The target is a MarR family winged helix-turn-helix transcriptional regulator from Bacteroidota. The binder, a nanobody, sits against a helical surface with both hydrophobic and polar side chains.

Target sequence: MENCASKYSGCLYYSANALARNMTRLADKAFIGLGMSSSYAFLLMTANEKPGIQPKEICQYLQLSPSTVTRLIEKMEYKGLLKRKKVGRKTEVYPTKNGLAIQSDIIKAWNDLNDRYTSILGMNFSTQLTTRIHDANLKFE

Starting nanobody: EVQLVESGGGVVQPGGSLRLSCVASRIVAKYGRMAWYRQTPGNQRDWLATIRPDGSTNYADSVKGRFTVSRDNAKNTVYLQMNSLRPEDTALYYCRDELFSYWGQGTLVTVSS

Modelled complex:
Amino acid sequence: MENCASKYSGCLYYSANALARNMTRLADKAFIGLGMSSSYAFLLMTANEKPGIQPKEICQYLQLSPSTVTRLIEKMEYKGLLKRKKVGRKTEVYPTKNGLAIQSDIIKAWNDLNDRYTSILGMNFSTQLTTRIHDANLKFE
Amino acid sequence: EVQLVESGGGVVQPGGSLRLSCVASRIVAKYGRMAWYRQTPGNQRDWLATIRPDGSTNYADSVKGRFTVSRDNAKNTVYLQMNSLRPEDTALYYCRDELFSYWGQGTLVTVSS
């Protein structure tokens, strides 16, 4: 039983979710040594790159809901990796010294993730697929 | 906002050489991987070479041995040295920031006698 094609491979919904599960498995492997999930790692990396970033910008960058971003920030603040600062009516998010110290490890895990899926898919296919998925996501906005 | 600027393209005879430059204005180019692609009219962009933050490189088979990618982190610049150029290397050449997926505007390379 070496070639078991999916009955639903022609359905965009089913195929997109299958791809997402495959990508999640690769991400879990790439980030395992970091001690945090990729969602937290991307949030921390974003704050390290733009200290003072507002939660609404984080939502745009990560394509996550406001409630999800708030939960992630609160967890990272509890862990001592991020800190929120109220500046007038705005909330600004800053990395702590401990948060900054993790940045190189996050980038290493991200590069490992990229290597894992490009080695399977090839560089041209990976780039083309990413572009088409991004373009599709923009249409749902 | 264009974050990447390619330069060094031009017209060269077969067998000649060119060096392309890509200046990144973003601080993240220091931490990310940078890549070169090329595009001929009517075709999708083809990957040529990648250089990682640690200096390790990968090449497409079509250019291996002829093209060399390198980086100068002090200048936020990535180079593509192209040797033994052939007419089929004629294309618009792009650099790409793989971390945030930005593309440059491209620099034209024409190889003709």

Numbering is sequential along each chain. Substitutions are always in the nanobody, and the partners they contact belong to the target. All structures, and all verdicts on whether binding rises, falls or holds, come from computation rather than measurement.

At the start, the nanobody's CDRs meet target Ile107, Trp110, Asn111, Asn114 and Asp115, while its framework meets Met123, Asn124, Thr127 and Gln128. This design is the first baseline.

## Variant 1

Val28Leu, Gly32Ile and Arg33Ile alter CDR1. Only Arg33 has steady partners, contacting target Asn111 and Asn114 and forming a salt bridge with Asp115. Predicted binding is improved, and this becomes the baseline.

Leu28 reaches Ile107, Ile32 grazes Asn111, and Ile33 lies against both asparagines. Nanobody Tyr31 and Glu98 gain backbone hydrogen bonds. Closer packing may outweigh the lost salt bridge.

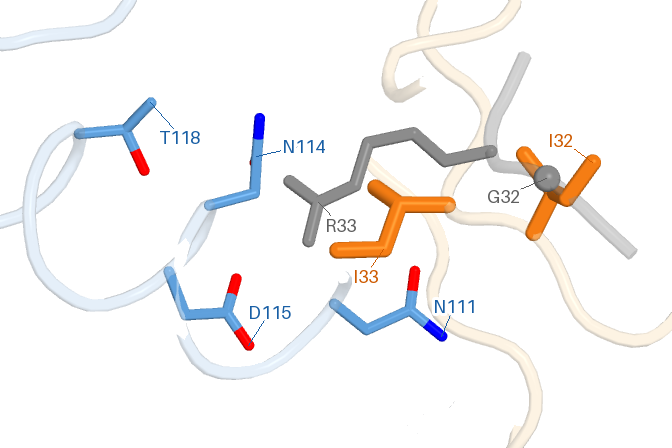
Arg33Ile and Gly32Ile near Asn111, Asn114 and Asp115, with old side chains gray, new ones orange and target residues blue. Each close-up shows one of several predicted models, with close polar atoms joined by dashes; the text follows the consensus of the predictions, so the two can differ.

## Variant 2

Arg26Lys in CDR1 and Arg52Lys in CDR2 replace arginines that form salt bridges with target Glu49 and Asp115, respectively. The modelled interaction gets weaker.

Lys26 only brushes Glu49, while Lys52 keeps its bridge but packs less. Lysine's shorter reach may be responsible.

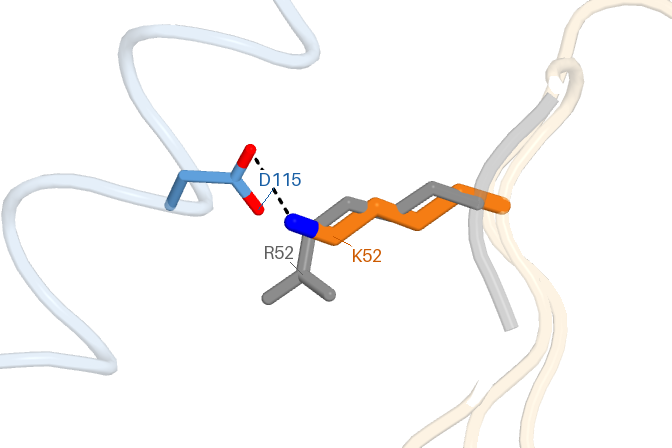
Arg52Lys beside target Asp115.

## Variant 3

Leu28Val, Ile32Thr and Ile33Ser shrink CDR1 side chains that touch target Ile107, Asn111 and Asn114. Predicted binding is greatly reduced.

No reliable placement emerges, so lost hydrophobic surface is only a tentative explanation.

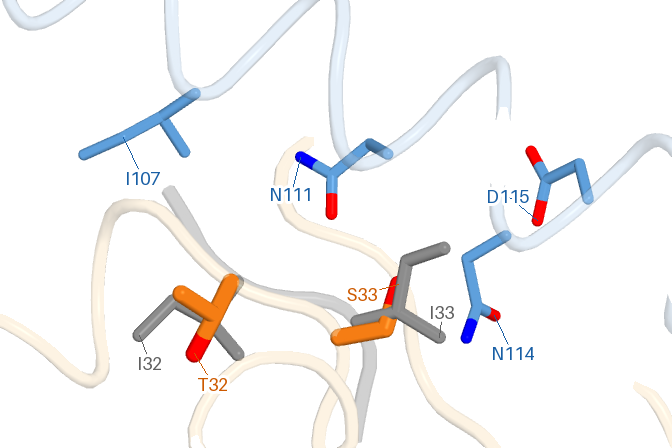
Ile33Ser and Ile32Thr near target Ile107, Asn111 and Asn114.

## Variant 4

Ile32Gly, Arg52Ala and Arg96Ser affect a light contact with target Asn111, the Asp115 salt bridge and a CDR3 hydrogen bond to Thr127, respectively. The set is computed to be highly unfavorable.

The binding mode becomes uncertain, plausibly because two polar anchors go at once.

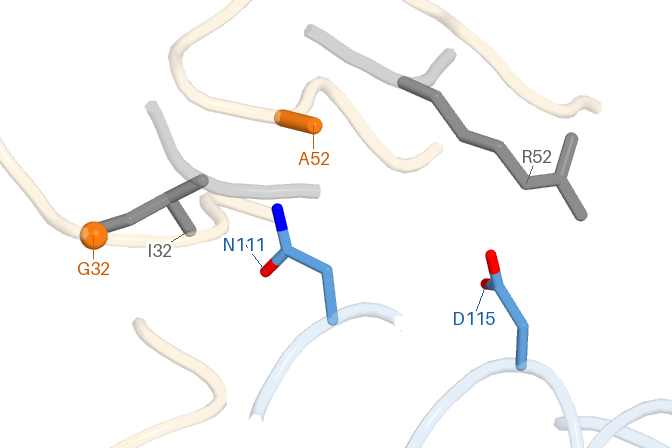
Arg52Ala and Ile32Gly with target Asn111 and Asp115.

## Variant 5

Tyr31Phe, Ile33Val and Arg96Thr change residues contacting target Ile107, Asn111, Asn114 and Thr127. They are predicted to diminish binding sharply.

The nanobody cannot be placed with confidence. The CDR1 changes are conservative, which casts suspicion on losing Arg96, though it is not tested alone.

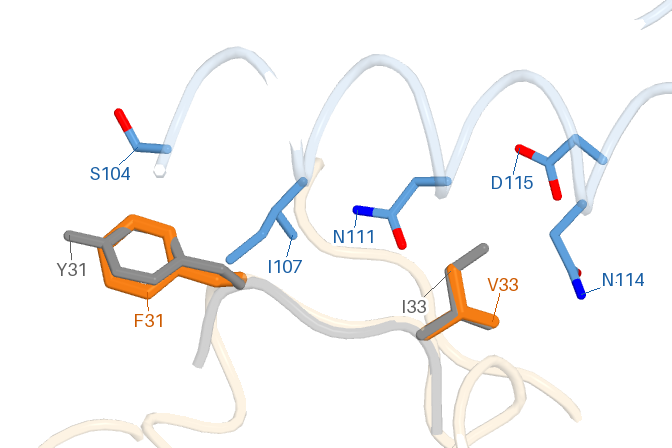
Tyr31Phe and Ile33Val, overlaid on the baseline pose, near target Ile107, Asn111 and Asn114.

## Variant 6

Leu28Asp changes a partner of target Ile107. In CDR3, Leu99Ile and Phe100Leu change two partners of Trp110. Predicted binding is reduced.

Both CDR3 positions keep their contacts, but Asp28 and nanobody Tyr31 come away from Ile107. A carboxylate at 28 probably suits that hydrophobic spot poorly.

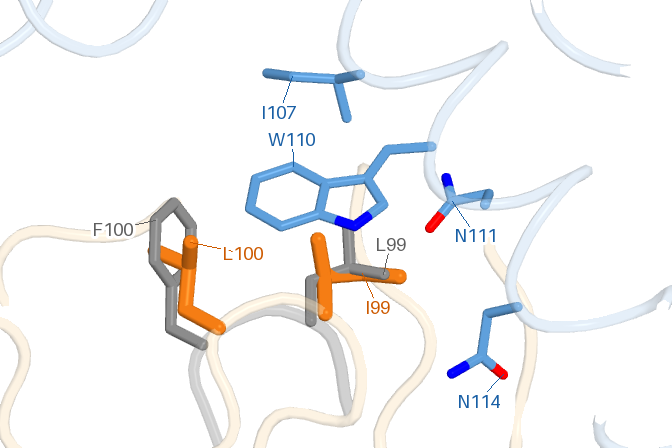
Leu99Ile and Phe100Leu near target Trp110, Asn111 and Asn114.

## Variant 7

Leu28Asn and Tyr31Val replace both side chains resting on target Ile107, and Arg96Ala replaces the hydrogen bond donor to Thr127. The combination is computed to be unfavorable.

Asn28 and Ala96 have no lasting partners, and Val31 keeps only its backbone bond to Asn111. CDR3 also loses its Asn114 hydrogen bond and Phe100's contact with Trp110, suggesting general loosening.

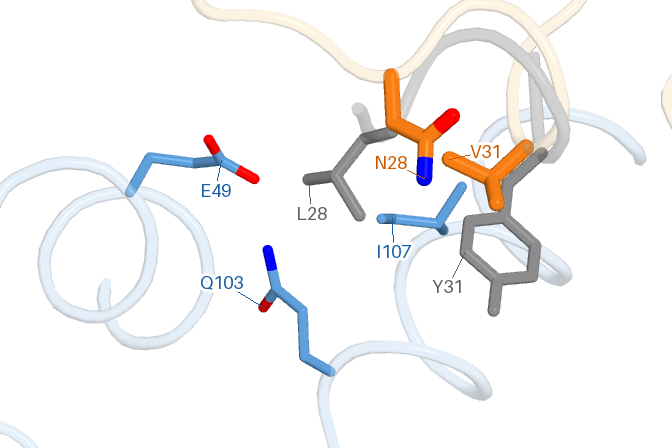
Tyr31Val and Leu28Asn near target Gln103 and Ile107.

## Variant 8

Arg26Asn, Ile33Ser and Leu99Tyr alter the salt bridge to target Glu49 and the packing around Trp110, Asn111 and Asn114. The modelled interaction gets much weaker.

No dependable pose is found. Tyrosine may crowd position 99, but the lost charge or smaller serine could matter as much.

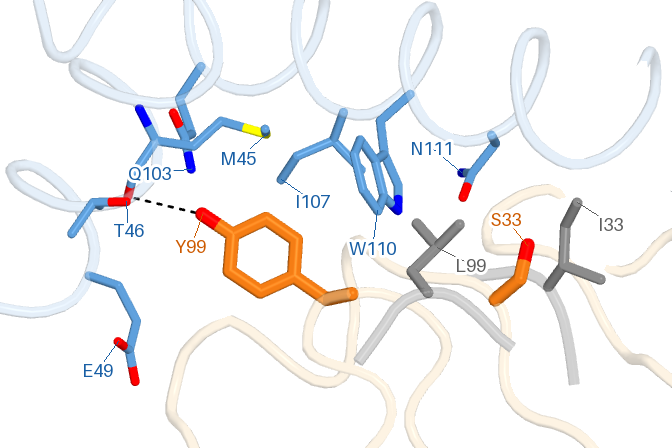
Leu99Tyr and Ile33Ser near target Ile107, Trp110 and Asn111.

## Variant 9

Arg26Lys, Pro53Gly, Arg96Tyr and Phe100Met span all three CDRs. The old residues meet target Glu49, Asn111 (lightly), Thr127 and Trp110, respectively. Predicted binding drops steeply.

With the pose unresolved, contacts offer no explanation, although Arg96 is again missing.

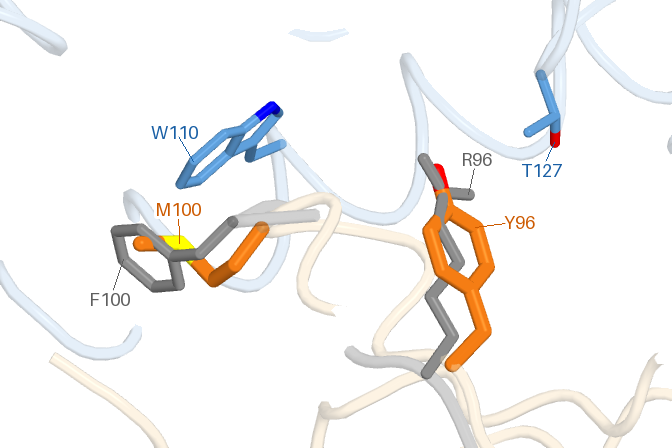
Phe100Met and Arg96Tyr with target Trp110 and Thr127.

## Variant 10

Leu28Val, Ile32Thr and Ile33Ser return, joined by Arg52Lys. The old residues touch target Ile107, Asn111, Asn114 and Asp115. This set is predicted to diminish binding.

Val28 loses Ile107, Thr32 makes only glancing contacts, and Ser33 exchanges packing for a backbone bond to Asn111. Lys52 holds Asp115, but CDR3's hydrogen bonds to Thr127 and Asn114 disappear. The contacts do not explain why the loss is milder than in variant 3.

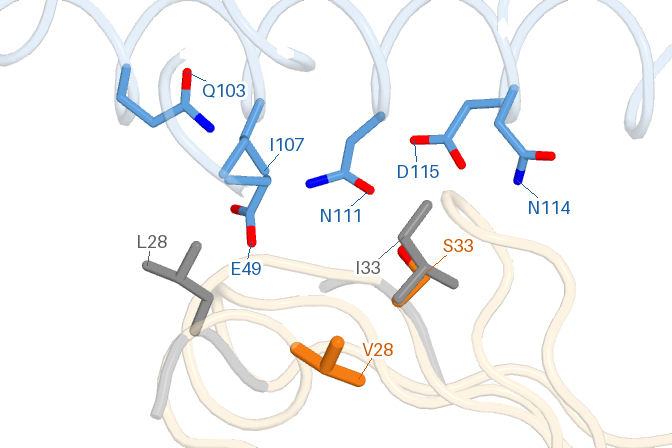
Ile33Ser and Leu28Val near target Ile107, Asn111 and Asn114.

## Variant 11

Glu98Gln and Leu99Pro alter CDR3, where Glu98 makes a backbone hydrogen bond with target Asn114 and Leu99 lies against Trp110, Asn111 and Asn114. The modelled interaction gets stronger, and both enter the baseline.

Gln98 keeps the bond and adds Met123, while Pro99 retains Trp110 and Asn111. In CDR1, Leu28 gains Gln103 and Tyr31 gains Ser104, though Ile33 leaves Asn114. Proline may stiffen the loop, and neutral glutamine may sit better beside methionine, but their effects are not separated.

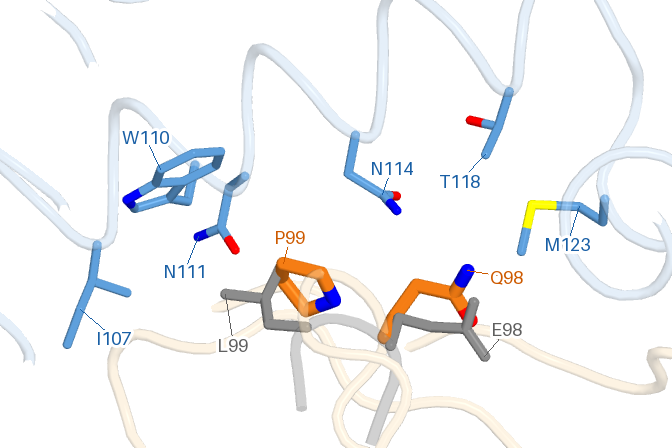
Leu99Pro and Glu98Gln near target Trp110, Asn114 and Met123.

## Variant 12

Tyr31Ile and Ile32Met change residues near target Ser104, Ile107 and Asn111. Gln98Ile changes a partner of Asn114 and Met123, and Ser101Asn one that skims Thr130. Predicted binding is reduced.

Ile31 preserves its contacts, Met32 rests on Ile107 and Asn101 grazes His134. Ile98 touches Asn114 but loses the hydrogen bond and Met123, and nanobody Ile33 loses its backbone bond to Asn111. These losses probably outweigh the new packing.

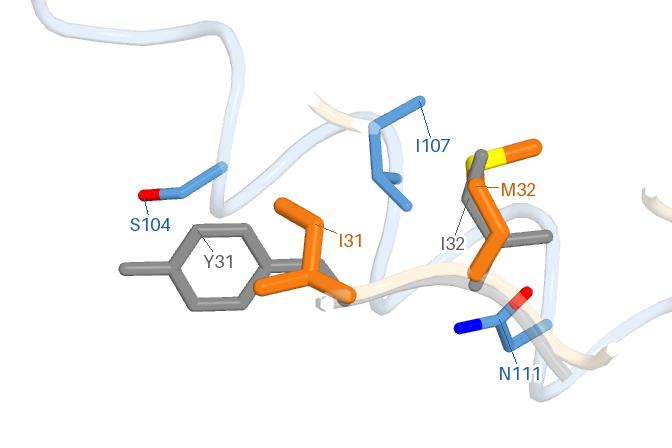
Tyr31Ile and Ile32Met with target Ser104, Ile107 and Asn111.

## Variant 13

Ile32Phe, Arg52Thr and Gln98Tyr replace residues contacting target Ile107 and Asn111, Asp115, and Asn114 and Met123, respectively. The result is computed to be strongly unfavorable.

No trustworthy arrangement emerges. Threonine cannot form the salt bridge, and the two new rings may be too bulky.

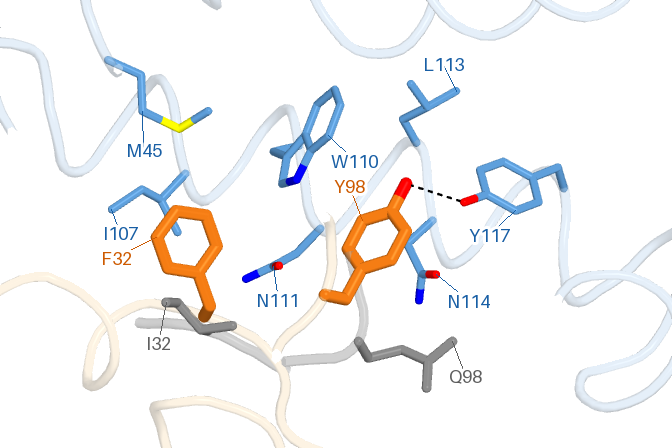
Gln98Tyr and Ile32Phe near target Ile107, Trp110 and Asn114.

## Variant 14

Ile32Val and Ile33Leu modify a light contact with target Ile107 and Asn111 and a firmer one with Asn111. The modelled interaction gets weaker.

Val32 settles against Ile107 and Leu33 adds Asn114, but nanobody Gln98 loses Met123. That loss may matter, though the contacts do not clearly explain the result.

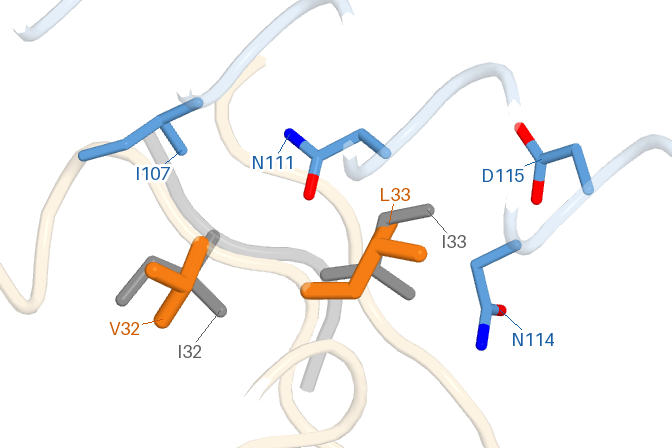
Ile33Leu and Ile32Val near target Ile107, Asn111 and Asn114.

## Variant 15

Tyr31Asp, Arg52Lys, Phe100Leu and Ser101Gly are combined. Tyr31 touches target Ser104, Ile107 and Asn111, Arg52 pairs with Asp115, Phe100 lies against Met45 and Trp110, and Ser101 skims Thr130. Together they are predicted to boost binding and form the new baseline.

Asp31 keeps only the backbone bond to Asn111, Lys52 keeps its salt bridge, and Leu100 retains Met45. Gly101 has no steady partner, and Leu28 leaves Gln103 and Ile107. This thinner set of contacts does not explain the gain.

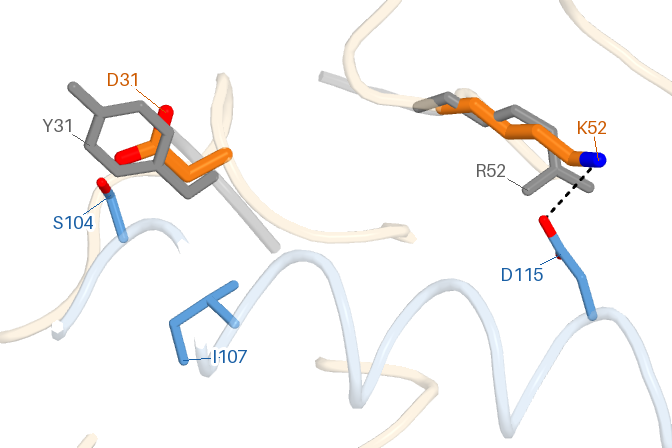
Tyr31Asp and Arg52Lys with target Ser104, Ile107 and Asp115.

## What the target favors

Variant 15 is the best overall, with predicted binding far above the start and a moderately confident modelled interface. It carries Val28Leu, Tyr31Asp, Gly32Ile, Arg33Ile, Arg52Lys, Glu98Gln, Leu99Pro, Phe100Leu and Ser101Gly.

Final nanobody: EVQLVESGGGVVQPGGSLRLSCVASRILAKDIIMAWYRQTPGNQRDWLATIKPDGSTNYADSVKGRFTVSRDNAKNTVYLQMNSLRPEDTALYYCRDQPLGYWGQGTLVTVSS

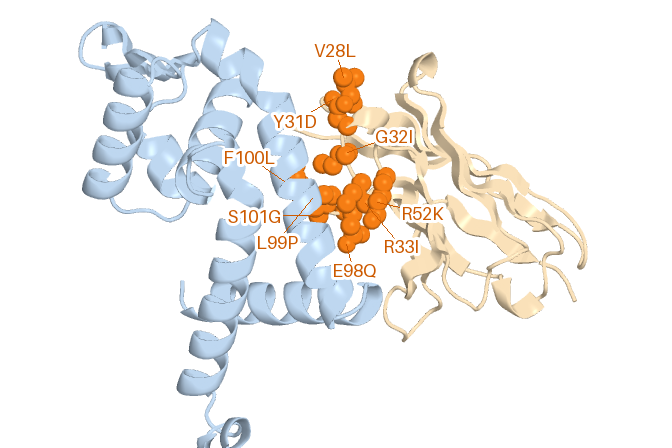
The final complex, with the target pale blue, the nanobody pale orange and side chains differing from the start as orange spheres.

Substitutions always come in groups here, so single-position preferences are inferences. The predictions favor compact hydrophobic side chains at the center: nanobody Ile32 on target Ile107, Ile33 on Asn111, Pro99 against Trp110, Asn111 and Asn114, and Leu100 on Met45. Position 31 bonds to Asn111 through its backbone and need not be aromatic.

They also favor polar anchors: arginine or lysine at nanobody position 52 for target Asp115, Arg96 for Thr127, and Gln98 beside Met123. In the unchanged framework, Tyr37 and Trp103 meet Thr127, Gln44 meets Gln128, and Trp47 meets Met123 and Asn124.

The changes to avoid, each seen only in variants with reduced predicted binding, are replacing Arg26 or Arg96, removing the positive charge at 52, shrinking Leu28 or Ile33 or making them polar, and placing aromatic rings at 32, 98 or 99.